# Nanobody design against a bacterial endosialidase

Endosialidase target: MATVKELLRAEEDGTLSFGDYTLASKTKLDNYEFEGDLYKVKTFSEITKLEKNGMFVYESVPGSAVENFKETEKGVSFQVSAPEDVQFTLELEPESEYEVLIDGESAGKMTTNLSGKLSVSIELNPDENASVNVVKC

Starting nanobody: QVQLQESGGGLVQAGGSLRLSCAASGSTSGINAMGWYRQAPGKQREFVAISGGTRTKYAGSVKGRFTISRDNAKNTVYLQMNSLEPEDTAVYYCNVIKYLDQYWGQGTQVTVSA

The site combined target strands with loops carrying acidic residues. The nanobody's CDR2 lay against target Asp103 to Glu105 and Glu128 to Ala130, while CDR3 reached Asp13, Thr15, Asn133 and the stretch from Lys70 to Ser77. Numbering is sequential along each chain, with no antibody scheme.

All structures and effects on binding were computed, and none was measured. Each round mutated the parent, the best design up to that point. Mutated residues are always the nanobody's, and their contact partners the target's.

## Round 1

Lysine went in place of CDR3's Tyr99, which had packed against target Thr15 and Lys70 and hydrogen-bonded to Asp13 and, through its backbone, Asn133. The mutation was likely a setback, and the parent stayed. No reliable pose emerged. Lysine may have suffered from lacking a ring and bringing positive charge near Lys70.

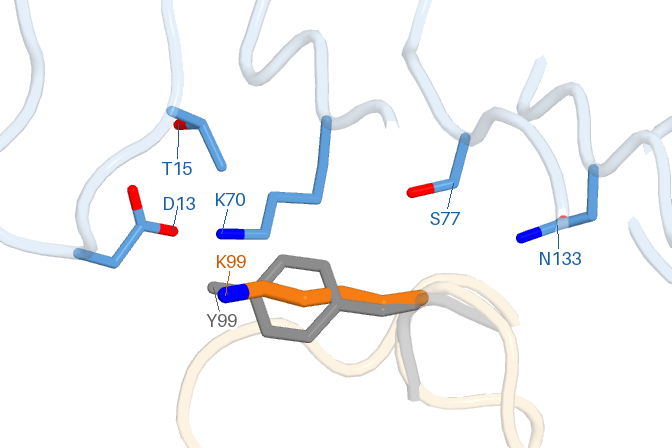
Lysine (orange) in place of Tyr99 (gray), with target Asp13, Thr15, Lys70 and Asn133 (blue). Throughout, dashed lines are the polar contacts of just the one model drawn; a bond that most other predictions lack is treated as absent in the text.

## Round 2

Lysine went in place of CDR2's Arg55, which had formed salt bridges with target Asp103 and Glu128, touched Ala130 and hydrogen-bonded to the Glu123 backbone. The predicted effect on binding was strongly unfavorable, and the mutation was dropped. The variant could not be placed with confidence. Since the charge was preserved, the site probably needed arginine's broad guanidinium group to reach several partners at once.

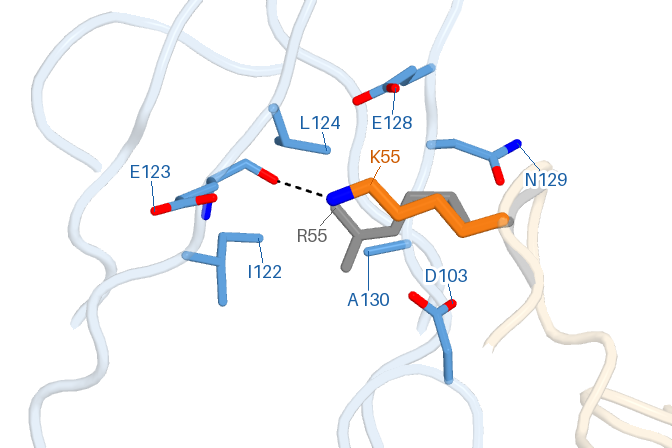
Lysine in place of Arg55, with target Asp103, Glu123, Glu128 and Ala130.

## Round 3

CDR2 received arginine in place of Ile50, leucine in place of Gly52 and glycine in place of Thr54. Ile50 had rested on target Asp103 and Gly104, Gly52 had grazed Asp103, Asn129 and Ser131, and Thr54 had hydrogen-bonded to Asn129. Next to the parent, the variant was predicted to bind far worse and was discarded. Its pose was uncertain. Crowding or a loosened loop could be responsible, but no mutation was isolated.

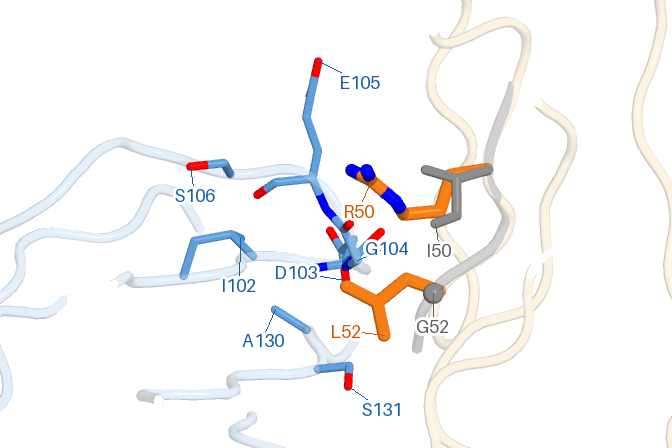
Leucine in place of Gly52 and arginine in place of Ile50, overlaid on the parent's pose near target Asp103, Gly104 and Ser131.

## Round 4

This round put histidine in place of Ile50, leucine in place of Lys57 and threonine in place of Tyr99. Ile50 had touched target Asp103 and Gly104, Lys57 had paired with Glu105, and Tyr99 had packed on Thr15 and Lys70. The modelled nanobody held the target much more loosely than the parent, which remained. No dependable arrangement was found, perhaps because both CDR2 and CDR3 were disturbed.

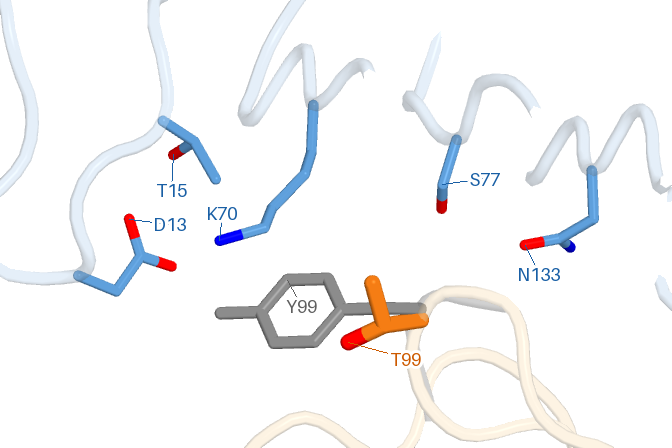
Threonine in place of Tyr99, with target Asp13, Thr15 and Lys70.

## Round 5

Asparagine went in place of Tyr99, the ring against target Thr15 and Lys70. The substitution reduced predicted affinity and was not kept. The binding geometry was unresolved, but a short polar amide probably could not cover the same surface.

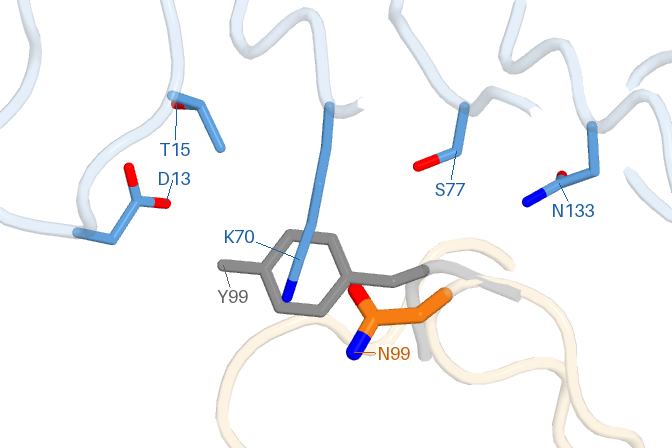
Asparagine in place of Tyr99, with target Thr15, Lys70 and Asn133.

## Round 6

Histidine went in place of Tyr99, again changing the side chain that met target Asp13, Thr15 and Lys70. The variant was expected to lose affinity, so the parent stood. It had no convincing pose. Aromaticity alone seemed insufficient, histidine's ring being smaller and more polar.

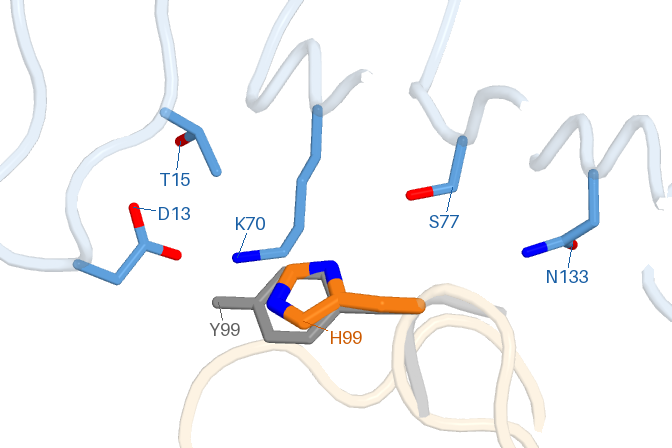
Histidine in place of Tyr99, with target Asp13, Thr15 and Lys70.

## Round 7

Serine went in place of Asn32, serine in place of Thr54 and phenylalanine in place of Tyr99. CDR1's Asn32 had only brushed target Ser77, Ser131 and Asn133. Thr54 had bonded to Asn129, and Tyr99 to Asp13 and Asn133. The combination was likely an improvement and became the parent.

Ser32 hydrogen-bonded to target Asn133 and, through its backbone, Ser131, while Ser54 preserved the Asn129 bonds. Phe99 gave up Asp13 and Thr15 but packed against Lys70, Thr72 and Ser77 and kept the backbone bond to Asn133. The nanobody's Leu100 traded Ser77 for Val135. A closer fit against the strands may explain the gain, though no single mutation could be credited.

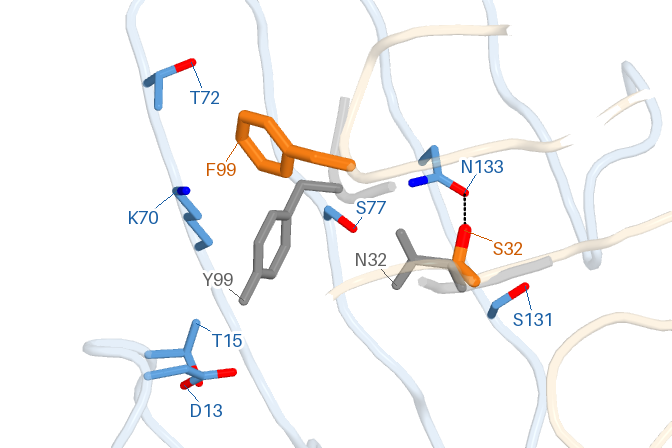
Phenylalanine in place of Tyr99 and serine in place of Asn32, with target Lys70, Thr72, Ser77, Ser131 and Asn133.

## Round 8

Asparagine went in place of Gly52, which had lightly touched target Asp103, Asn129 and Ser131. The computed effect on binding was about neutral, and the parent stayed. Asn52 hydrogen-bonded to all three, and the nanobody's Lys57 gained bonds to target Asp103 and the Ile102 backbone. However, Ser32 lost both its hydrogen bonds and Ser54 lost its backbone-to-backbone bond with Asn129, so gains and losses apparently cancelled.

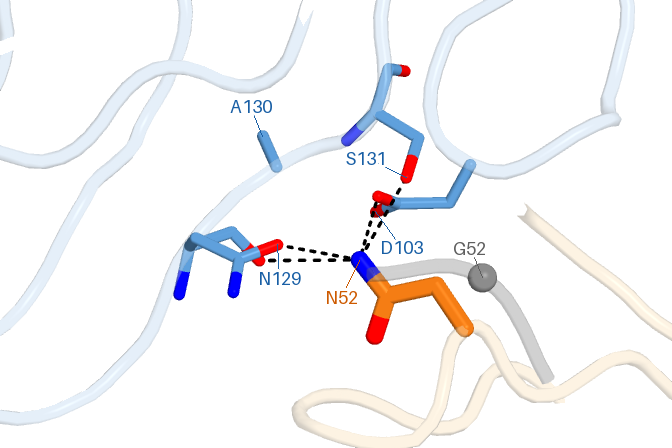
Asparagine in place of Gly52, with target Asp103, Asn129 and Ser131.

## Round 9

Histidine went in place of CDR1's Gly30, which had no consistent target contact. The variant was predicted to bind better than the parent and replaced it. His30 packed against target Asp13, probably adding contact surface without displacing other interactions.

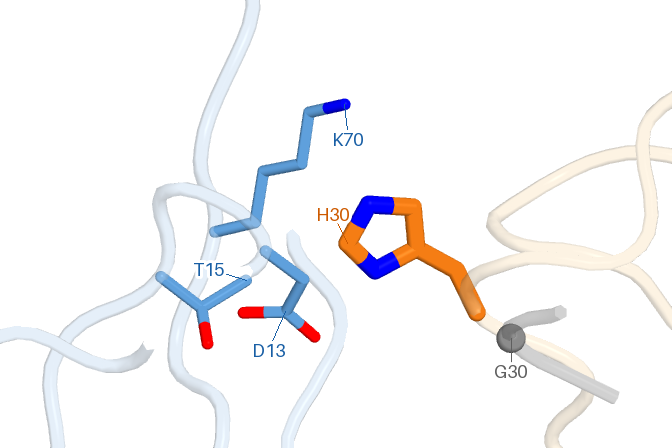
Histidine in place of Gly30, with target Asp13, Thr15 and Lys70.

## Round 10

Valine went in place of Ser32, glycine in place of Ser54 and leucine in place of Phe99. The serines had bonded to target Ser131, Asn133 and Asn129, and the ring had covered Lys70, Thr72 and Ser77. The nanobody's predicted hold became much looser, and the variant was set aside. No trustworthy pose resulted. Losing the hydroxyls, the ring or both may have been the cause.

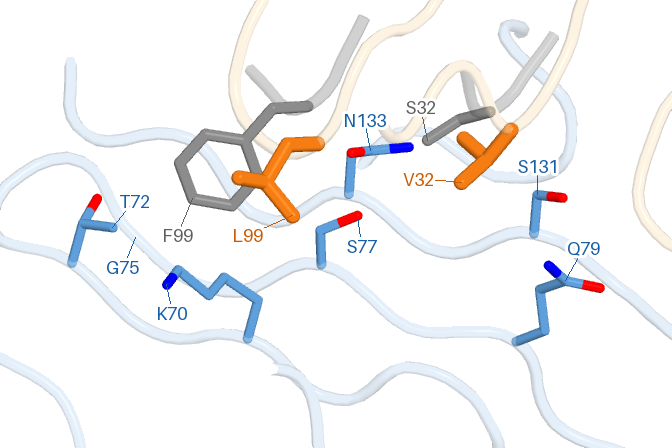
Leucine in place of Phe99 and valine in place of Ser32, with target Lys70, Thr72, Ser131 and Asn133.

## Round 11

Histidine went in place of CDR2's Lys57, which had formed a salt bridge with target Glu105. The substitution enhanced predicted affinity and was carried forward. His57 packed against and hydrogen-bonded to target Asp103 instead. The nanobody's Arg55 gained contact with Asn129, while Ile97 left Gly104. A compact ring bonded to Asp103 may have been worth more than a flexible lysine's salt bridge.

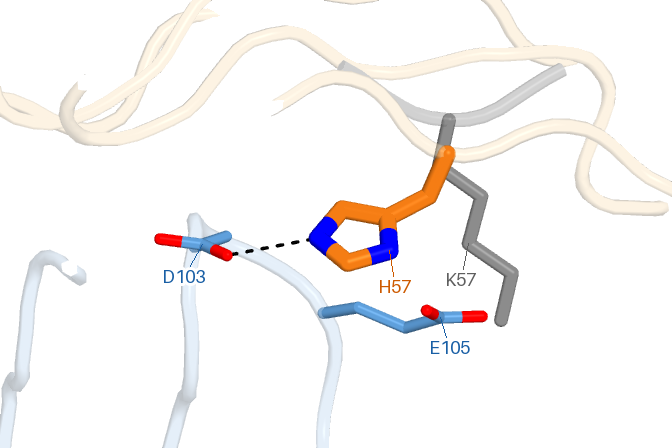
Histidine in place of Lys57, with target Asp103 and Glu105.

## Round 12

Aspartate went in place of Ser54, a hydrogen-bond partner of target Asn129. The variant was expected to lose affinity and was not adopted. Asp54 packed against Glu128 and Asn129 but kept only part of the hydrogen bonding. The nanobody's Arg55 lost touch with target Asn129, and Ile97 with target Leu101. Negative charge was probably unwelcome near Asp127 and Glu128.

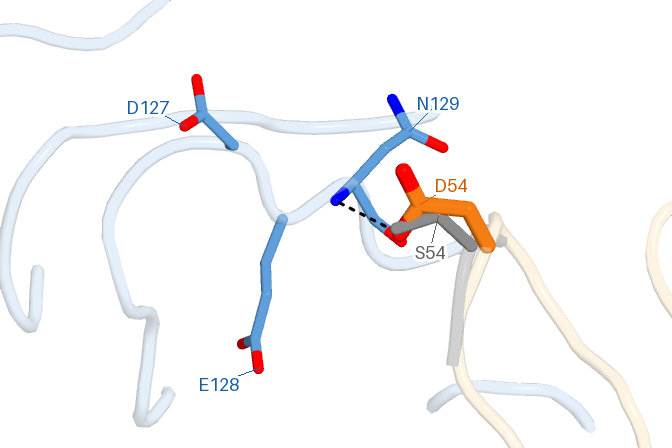
Aspartate in place of Ser54, with target Asp127, Glu128 and Asn129.

## Round 13

Glutamate went in place of CDR3's Gln102, which had just skimmed target Leu101. The mutation was likely a wash, and the parent remained. Glu102 made no lasting contact, suggesting that this position contributed little.

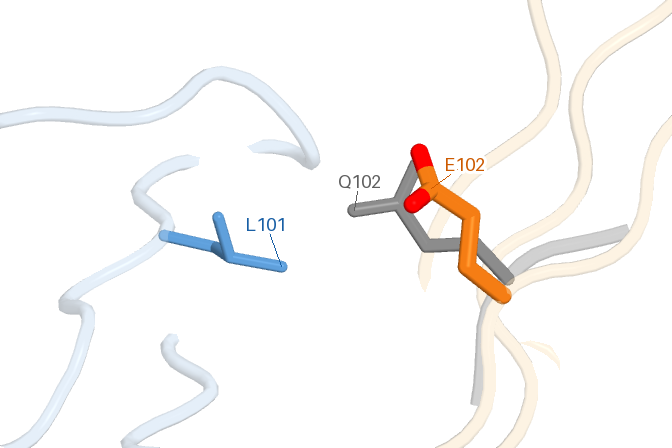
Glutamate in place of Gln102, with target Leu101.

## Round 14

Arginine went in place of CDR3's Leu100, which had nestled against target Lys74, Gly75, Val76 and Val135. The predicted effect on binding was severely unfavorable, and leucine stayed. The model could not settle on a pose. A long cation probably suited neither the largely nonpolar patch nor the neighboring Lys74.

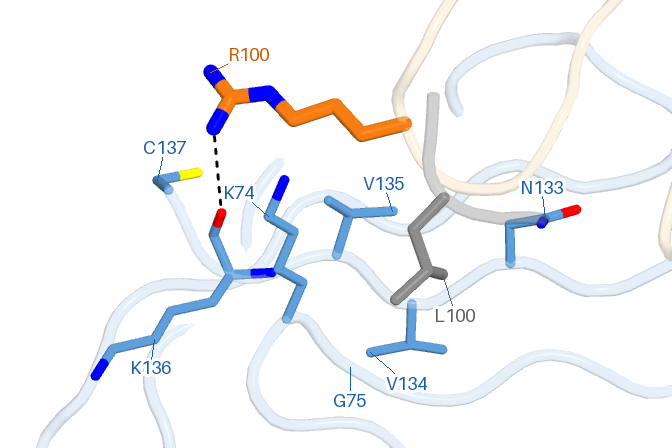
Arginine in place of Leu100, with target Lys74, Gly75 and Val135.

## Round 15

Asparagine went in place of Gly52, leucine in place of Ile97 and glutamine in place of Phe99. Gly52 had lain near target Asp103, Asn129 and Ser131, Ile97 on Leu101, and Phe99 on Lys70, Thr72 and Ser77. The variant was predicted to bind worse than the parent, which was retained.

Asn52 again bonded to its three neighbors, and Leu97 touched target Leu101 and Asn133. Gln99 kept only the backbone bond to Asn133, while Ser54 and Arg55 lost contacts with Asn129. Asn52 alone had been neutral in an earlier parent, so the missing ring was a plausible but unproven cause.

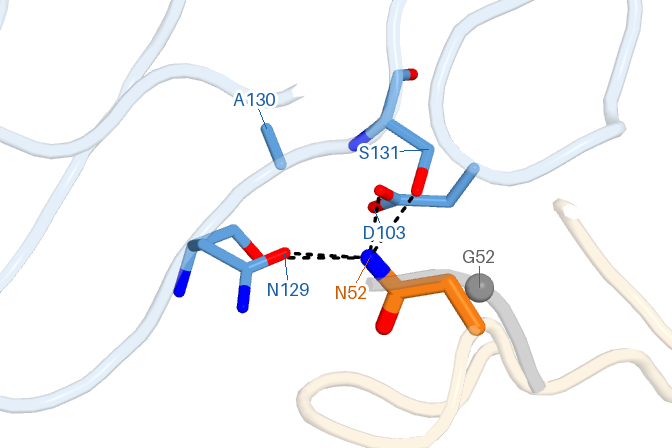
Asparagine in place of Gly52, with target Asp103, Asn129 and Ser131.

## Round 16

Tyrosine went in place of Ser54, whose backbone and side chain had bonded to target Asn129. The modelled nanobody held on far more loosely than the parent, and the mutation was discarded. Its placement was unreliable. The ring may have been too bulky for this close approach between loops.

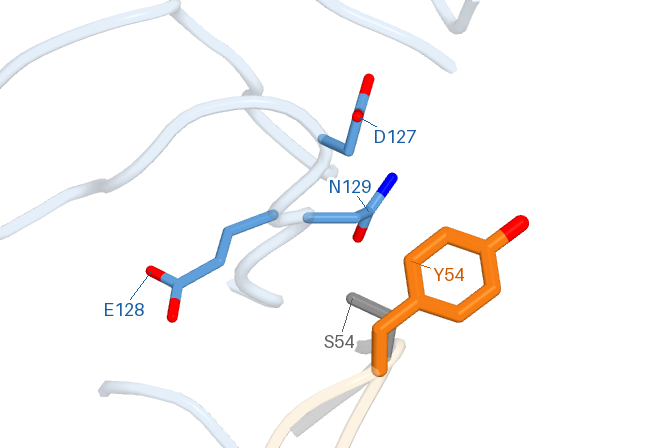
Tyrosine in place of Ser54, with target Asp127, Glu128 and Asn129.

## Round 17

Tryptophan went in place of Ser32, serine in place of Gly52 and phenylalanine in place of Ile97. Ser32 had bonded to target Ser131 and Asn133, Gly52 had grazed Asp103, Asn129 and Ser131, and Ile97 had touched Leu101. The substitutions sharply reduced predicted affinity and were dropped. No credible pose was obtained. All three added bulk, so crowding was possible, though individual effects were unknown.

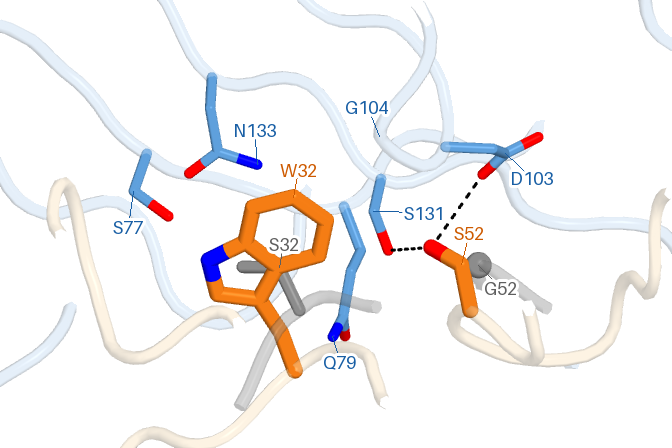
Tryptophan in place of Ser32 and serine in place of Gly52, with target Asp103, Ser131 and Asn133.

## The resulting design

The best design came from round 11 and carried His30, Ser32, Ser54, His57 and Phe99. It was predicted to bind far better than the start, with a confidently modelled interface.

Final sequence: QVQLQESGGGLVQAGGSLRLSCAASGSTSHISAMGWYRQAPGKQREFVAISGGSRTHYAGSVKGRFTISRDNAKNTVYLQMNSLEPEDTAVYYCNVIKFLDQYWGQGTQVTVSA

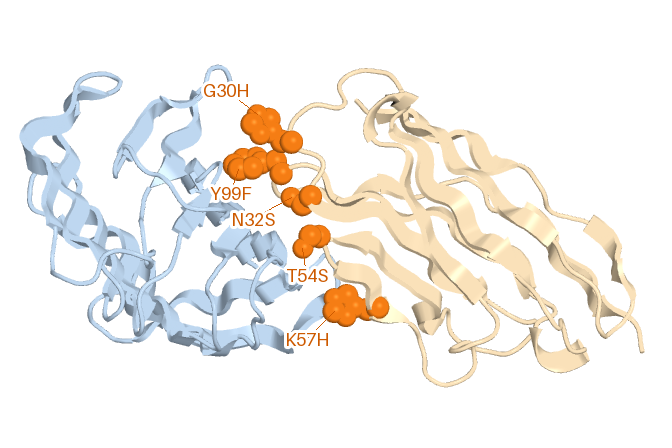
The final complex, with the target pale blue, the nanobody pale orange and side chains that differ from the start as orange spheres.

## What the target wants

At the acidic loops, the predictions favored nanobody Arg55 bridging target Asp103 and Glu128, His57 bonding to Asp103, and a small hydroxyl residue at position 54 against Asn129. Along the strands, they favored a six-membered aromatic ring at nanobody position 99 and nonpolar Leu100 against target Val76 and Val135. In CDR1, His30 added contact with target Asp13, and Ser32 bonded to Ser131 and Asn133, although Ser32 was never tested alone. Supporting contacts came from nanobody Phe47 on Glu105, Ile50 on Gly104, Ile97 on Leu101 and Asp101 pairing with Lys74.

The predictions argued against lysine at nanobody position 55, aspartate or a bulky ring at 54, lysine or smaller polar residues at 99, and arginine at 100. Extra hydrogen bonds at 52 brought no predicted gain when neighboring bonds were lost in exchange.